# Nanobody swaps against an Activator of Hsp90 ATPase homologue

The target is the Activator of Hsp90 ATPase homologue 1/2-like C-terminal domain-containing protein from Jiulongibacter sediminis.

Target sequence: MTTEILAEPGKLDFYIKRMFRASLPLVYRTFTEKDLFVKWFMPADAGLTAESMNCREGGSFHLSHSGPGGMKMGFKGVYHEVSPENGIIKTSEFIGLPQKLLPVLEMTTFKQIDEERSEVTIHTICPSVAYRDNMISAGMKPTLDITHFQLQNLLDSLS

Starting nanobody, numbered sequentially along its chain: QVQLVESGGGLVQPGGSLRLSCAASGFTISKYFMAWFRQAPGKEREGVSWLFSTFGFTTYVDSVKDRFTISRHNANNTVYLQMNMLKPEDTAIYYCAAARAPLLLSSPRYIDYWGQGTQVTVSS

The predicted pose of the binder on its target:
């Protein structure tokens, strides 16, 4: 199983798709429960922690991790939808760079494929084409390959 | 075949300057995230300077901040490390490194390509 990124040239958005060997309820827990989410969402060496993660409609989140040279980096934002049926909709702002970046709209959906497999689709809408292209070209695929491998390992340990 | 080849090391007195070069072949440096690491005698290899060209900034370990500058020249596929106000503590083998993502430069285990290294010795 591999992570796919689908990005049409000149568009504001892209899709990330990945199949996982796990039930939909289990995959959903790894995206919504703070203590599970921090175990997989960043490469393990980054040391992801949740200063807050109120994963419910209207809740806020603030996650922190280390970058190269010990740079303090992270993500903050607000959840707008959180349910297995409708997925997770959030606005997310990457923080810790000298340049302030605008938030993105991120919509995660979960689909049970068969008795053993679930598909996660992440649809991201960016404020400009250049922003989107920079996000993708900043090593998105190699990073996701690592974190989604970690997620599959976490899922295996829970089932 | 991918190669990173460092040059420009040498012996220098405290307070002096050196410019290291890292010439890349077999890939385009603008498509990778580049860094310099160093390894002093008896110590672990540590990151020194990172170039996040996609984001338009650089970062440095505190011990070299304001003394070292990482840069690149895309036309000759080369990364540089300008080292000023050198101290005996800067004595090390300096390595060029390349990875496919900025966070992957945090750990040697995720580095895709290493150079062979160039010796810098600061002594009086």
């Amino acid at each position: 199983m591999t992570t796919e990124i689908l990005a049409e040239p000149g568009k504001l958005d892209f899709y990330i798709k990945r199949m996982f060997r796990a039930s939909l309820p289990l995959v959903y827990r790894t995206f919504t429960e703070k203590d599970l989410f921090v175990k997989w969402f960043m490469p393990a060496d980054a040391g992801l922690t949740a200063e807050s993660m109120n994963c419910r409609e209207g809740g806020s989140f603030h996650l922190s991790h280390s970058g190269p040279g010990g740079m303090k980096m992270g993500f903050k934002g607000v959840y707008h939808e959180v349910s297995p049926e409708n997925g997770i909709i959030k606005t997310s702002e990457f923080i810790g760079l000298p340049q302030k970046l605008l938030p993105v709209l991120e919509m995660t959906t979960f689909k049970q494929i068969d008795e053993e497999r679930s598909e996660v689709t992440i649809h991201t809408i960016c404020p400009s084409v250049a922003y989107r292209d920079n996000m993708i070209s900043a090593g998105m695929k190699p990073t996701l390959d690592i974190t989604h491998f970690q997620l599959q390992n976490l899922l295996d340990s829970l089932s | 075949q991918v190669q990173l080849v460092e040059s420009g090391g040498g012996l220098v007195q405290p307070g002096g300057s050196l410019r290291l070069s890292c010439a890349a072949s077999g890939f385009t440096i603008s498509k990778y995230f580049m860094a310099w690491f160093r390894q002093a005698p008896g110590k672990e290899r540590e990151g020194v300077s990172w170039l996040f060209s996609t984001f338009g900034f650089t970062t440095y370990v505190d011990s070299v901040k304001d003394r070292f500058t990482i840069s690149r020249h895309n036309a000759n596929n080369t990364v540089y490390l300008q080292m000023n106000m050198l101290k005996p503590e800067d004595t090390a083998i300096y390595y060029c490194a390349a990875a496919r993502a900025p966070l992957l430069l945090s750990s040697p285990r995720y580095i895709d390509y290493w150079g062979q290294g160039t010796q810098v010795t600061v002594s009086s």

Every structure and outcome here is a computer prediction, not a laboratory measurement.

## Design 1: L103I

Leu103, in the binder's CDR3 loop, rests against target Met42 and His65. What happens when L103I moves its branch closer to the backbone?

Prediction: The design is a better predicted binder and becomes the running best. Ile103 keeps target Met42 and trades His65 for Pro43 and Ala46, while binder Tyr110 gains a hydrogen bond to the target's Ala44 backbone. Isoleucine's shape may suit this nonpolar patch better.

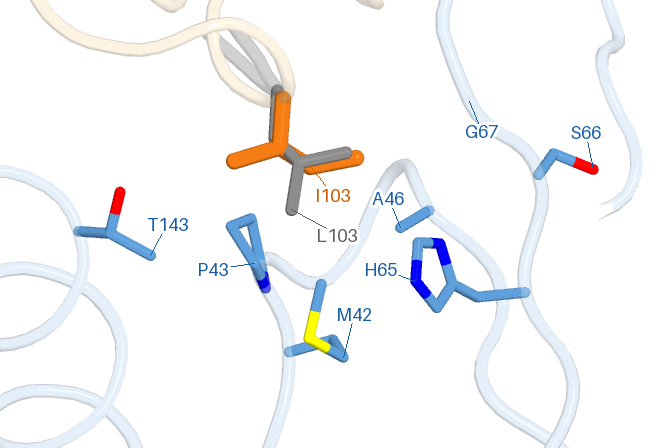
L103I near target Met42, Pro43, Ala46 and His65, with the old side chain gray, the new one orange and target residues blue. Each close-up shows one of several predicted models, with close polar atoms joined by dashes; only those that persist from model to model count as bonds in the text.

## Design 2: F33H

In CDR1, binder Phe33 lies against target Ala138. How does the smaller, polar ring of F33H fare?

Prediction: It underperforms in silico, so the running best stands. His33 only grazes target Ala138, probably giving up nonpolar contact without a hydrogen bond in return.

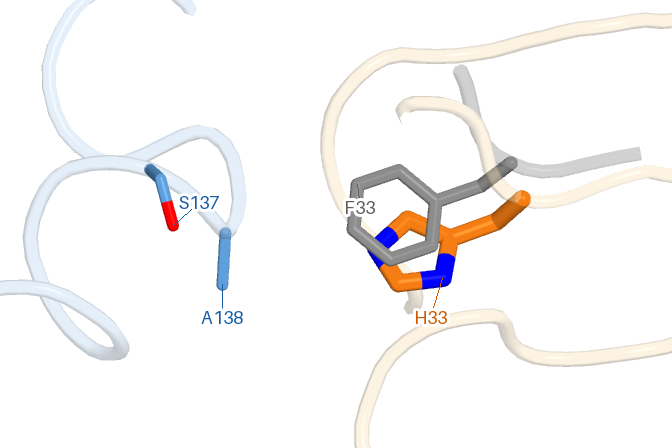
F33H beside target Ser137 and Ala138.

## Design 3: F33H+P102F

Binder Phe33 contacts target Ala138, while Pro102 in CDR3 only brushes target Pro68 and Ala138. What does F33H+P102F do?

Prediction: The pair is predicted to strengthen binding, and both swaps are kept. Phe102 meets target Pro68 and Met71, and its backbone hydrogen-bonds to that of Ala138. Binder His33 now bonds to the same target residue's backbone. Since F33H alone underperforms, Phe102 likely drives the gain, perhaps by filling space and settling the histidine into position.

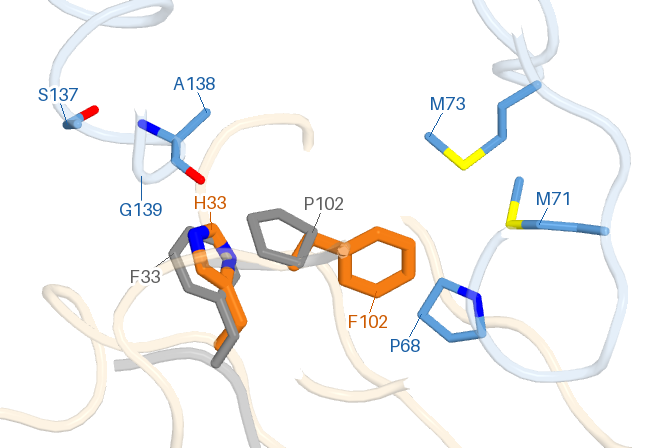
F33H+P102F with target Pro68, Met71, Met73 and Ala138.

## Design 4: A101K

Binder Ala101, in CDR3, sits against target Gly139. How does A101K, with its long, positively charged side chain, compare?

Prediction: This is a far poorer predicted binder and is dropped. Lys101 reaches target Pro142 and Ile146, while binder Phe52 loses target Leu97 and Ala138, and binder Thr54 loses target Asn134. Lysine may be too large for this spot, disturbing the neighbouring loop.

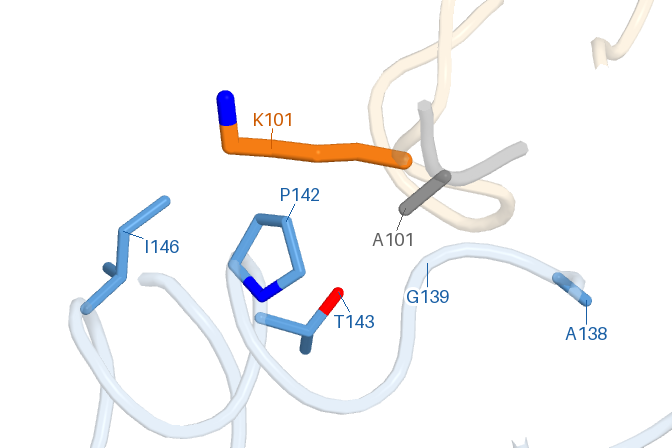
A101K near target Gly139, Pro142 and Ile146.

## Design 5: F55Y

In the binder's CDR2, Phe55 touches target Leu97, Leu101 and Asn134. What comes of adding a hydroxyl with F55Y?

Prediction: The design outperforms the running best in silico and replaces it. Tyr55 keeps the same partners, while binder Thr54 gains a hydrogen bond to target Ser137 and loses packing against Ala138. The hydroxyl has no evident partner, so the benefit may be indirect.

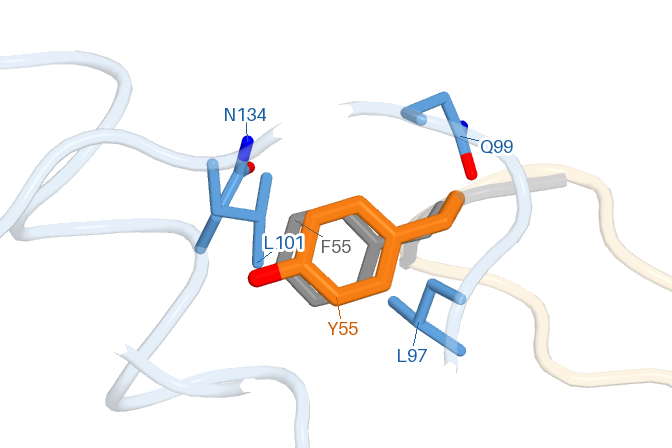
F55Y among target Leu97, Gln99, Leu101 and Asn134.

## Design 6: H33L

Binder His33 now touches target Ala138 and hydrogen-bonds to the backbones of Ser137 and Ala138. What follows when H33L makes this position nonpolar?

Prediction: The swap is predicted to weaken binding greatly, and histidine stays. Leu33 makes no lasting contact, and binder Thr54 loses its hydrogen bonds to target Ser137 and Ala138. With binder Phe102 present, this stretch of target backbone appears to favor a polar partner.

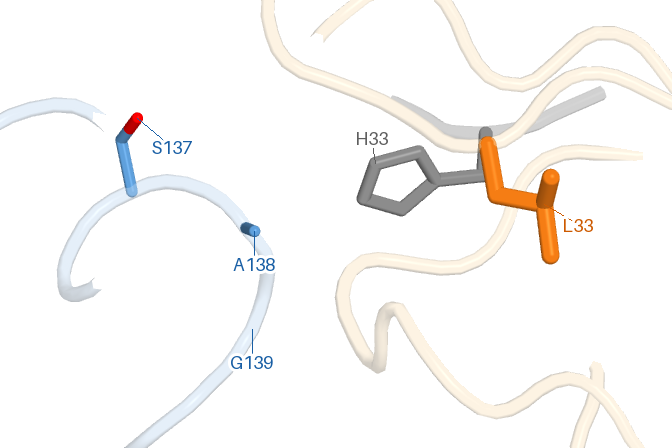
H33L beside target Ser137, Ala138 and Gly139.

## Design 7: S106Y+R109H

In CDR3, binder Ser106 skims target Gly67 and Pro68, and binder Arg109 forms a salt bridge with target Asp45. How does S106Y+R109H fare?

Prediction: It underperforms by a wide margin in silico, and neither swap is kept. Tyr106 hydrogen-bonds to target Asp45 and touches Ala46 and Pro68, but His109 finds no stable partner. Losing the salt bridge may outweigh the added contacts, though the two effects cannot be separated.

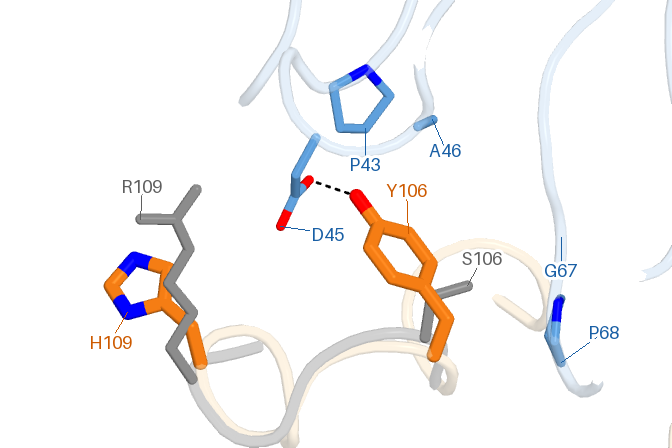
S106Y+R109H with target Asp45, Ala46, Gly67 and Pro68.

## Design 8: S107D

Binder Ser107, also in CDR3, hydrogen-bonds to target Asp45. What is the effect of S107D?

Prediction: A much poorer predicted binder results, so serine remains. Asp107 puts a negative charge close to target Asp45, and binder Thr54 loses its bond to the target's Ala138 backbone. Repulsion between the carboxylates is the likely cause.

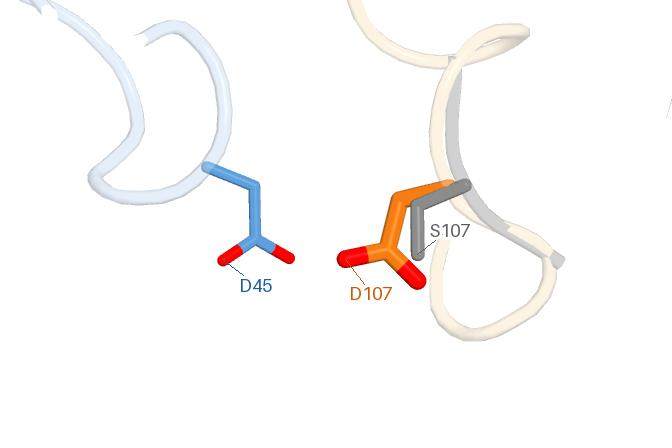
S107D next to target Asp45.

## Design 9: F102G

Binder Phe102 covers target Pro68, Met71 and Met73 and shares a backbone hydrogen bond with Ala138. What happens when F102G removes the side chain?

Prediction: Binding is predicted to weaken sharply, and the ring is retained. Gly102 hardly reaches target Pro68 and Ala138, and binder His33 loses its hold on target Ser137 and Ala138. As with proline here, the result suggests that the ring both fills the patch and supports His33.

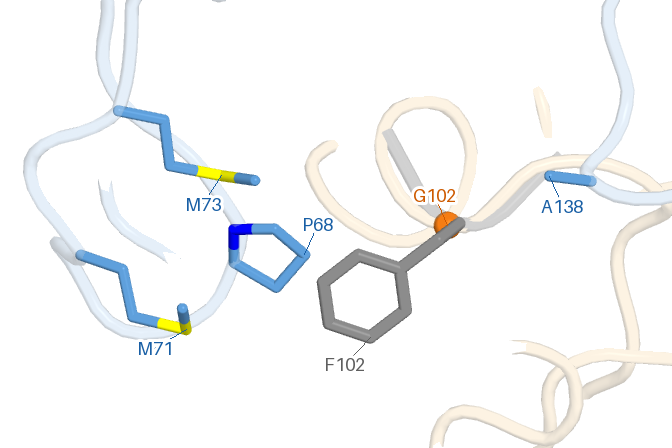
F102G with target Pro68, Met71, Met73 and Ala138.

## Design 10: Y110F

Tyr110, in the binder's CDR3, leans on target Ile146. Does removing its hydroxyl with Y110F matter?

Prediction: Predicted binding is about the same, and the running best keeps tyrosine. Phe110 still meets target Ile146, suggesting that the ring is enough for this contact.

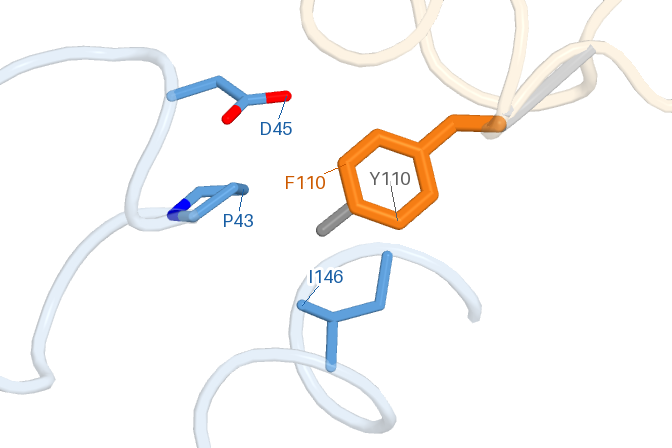
Y110F near target Pro43, Asp45 and Ile146.

## Design 11: T54M

Binder Thr54, in CDR2, touches target Asn134 and hydrogen-bonds to Ser137 and the Ala138 backbone. How does the longer, nonpolar side chain of T54M compare?

Prediction: The design underperforms heavily in silico and is set aside. Met54 lies against all three residues without those hydrogen bonds, and binder His33 loses its own bonds to target Ser137 and Ala138. Nonpolar contact apparently cannot replace this polar network.

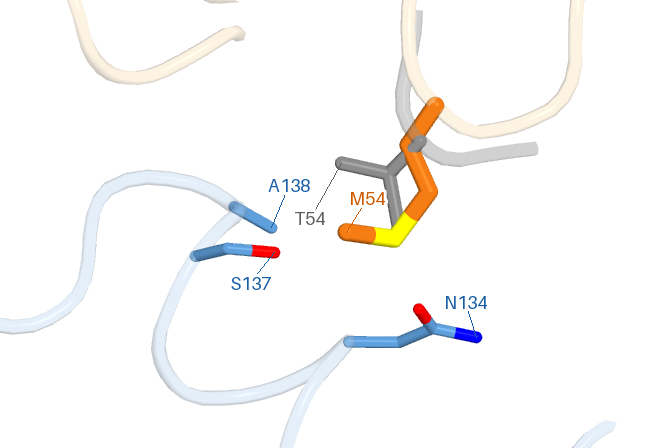
T54M beside target Asn134, Ser137 and Ala138.

## Design 12: W50L+R109N

Binder Trp50, in CDR2, rests on target Pro68 and Gly69, while binder Arg109 pairs with the charge of target Asp45. What does W50L+R109N bring?

Prediction: Together they make a far poorer predicted binder, and both are discarded. Leu50 holds only target Pro68, and Asn109 replaces the salt bridge with a hydrogen bond. The nanobody shifts on the target, and its Phe102 loses the backbone bond to target Ala138. Either the lost ring or the lost charge, or both, could be responsible.

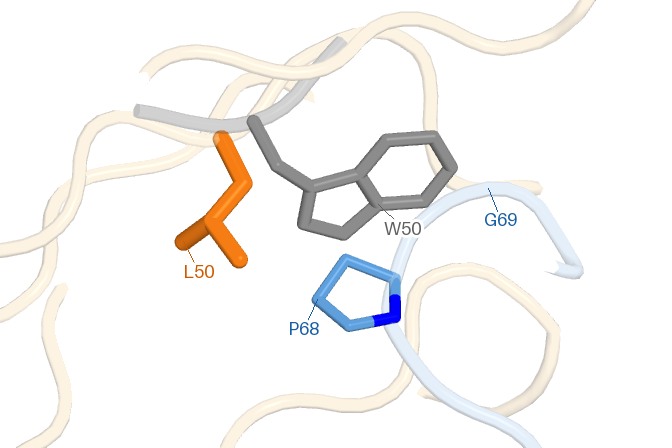
W50L with target Pro68 and Gly69.

## Design 13: F57W

In CDR2, binder Phe57 contacts target Met71, Leu97 and Pro98. What does the larger ring of F57W change?

Prediction: The design performs about equally in silico and is not adopted. Trp57 trades target Met71 for Gln99. Binder Thr59 picks up that methionine, while binder Phe52 and Tyr55 lose target Leu97, so gains and losses may cancel.

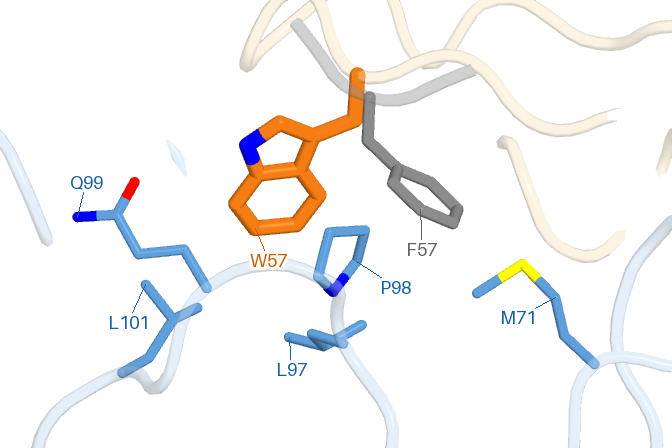
F57W among target Met71, Leu97, Pro98 and Gln99.

## Design 14: F52Y

Binder Phe52, another CDR2 ring, touches target Leu97 and Ala138. How does the hydroxyl added by F52Y fare?

Prediction: It is predicted to weaken binding, so phenylalanine stays. Tyr52 keeps target Leu97 but loses Ala138, and binder His33 and Thr54 both lose hydrogen bonds to target Ser137. The hydroxyl may crowd that nearby network.

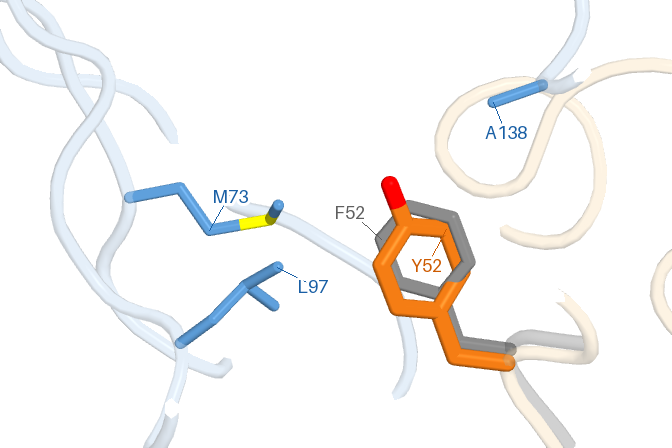
F52Y near target Met73, Leu97 and Ala138.

## Design 15: A101G+L104V

In CDR3, binder Ala101 meets target Gly139, and binder Leu104 spans target Pro142 and Ile146. What happens when A101G+L104V shortens both?

Prediction: The pair underperforms greatly in silico and is not carried forward. Gly101 makes only glancing contact, and Val104 keeps target Ile146 but loses Pro142. Reduced packing or a more flexible loop could explain this, but neither swap is tested alone.

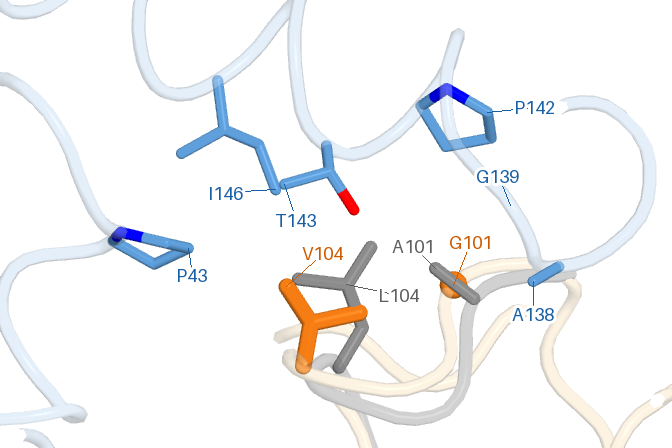
A101G+L104V with target Gly139, Pro142, Thr143 and Ile146.

## The final sequence: F33H+F55Y+P102F+L103I

Design 5 is the best overall, a far better predicted binder than the starting nanobody, with a confidently modelled interface.

Final sequence: QVQLVESGGGLVQPGGSLRLSCAASGFTISKYHMAWFRQAPGKEREGVSWLFSTYGFTTYVDSVKDRFTISRHNANNTVYLQMNMLKPEDTAIYYCAAARAFILLSSPRYIDYWGQGTQVTVSS

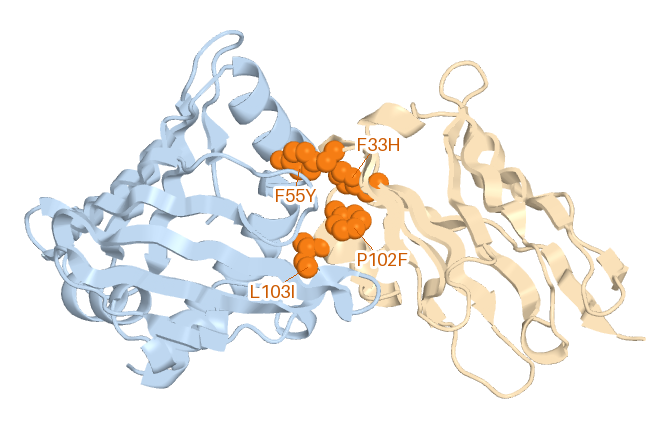
The whole final complex, with the target pale blue, the binder pale orange and the side chains of F33H+F55Y+P102F+L103I as orange spheres.

## What this target wants from a binder

The predictions favor hydrogen bonds to target Ser137 and Ala138, surrounded by nonpolar packing. Binder His33 and Thr54 supply polar side chains, and the backbone of Phe102 joins them. Histidine appears useful only when that aromatic ring covers target Pro68, Met71 and Met73.

Around this center, the favored binder places Trp50 against target Pro68 and Gly69, and its Phe52, Tyr55 and Phe57 around target Leu97. Its small Ala101 fits against target Gly139, and its aliphatic Ile103 and Leu104 meet target Met42, Pro142, Thr143 and Ile146. Target Asp45 receives a neutral hydrogen-bond donor and a positive charge from binder Ser107 and Arg109. Binder positions 57 and 110 tolerate the related aromatics tried.

The predictions disfavor a negative charge at binder position 107, lysine at 101, glycine at 102, a hydroxyl on the ring at 52, and nonpolar replacements at 33 or 54 once the polar network has formed. Paired swaps also suggest, less conclusively, caution about replacing Arg109, enlarging Ser106, or shrinking Trp50, Ala101 or Leu104.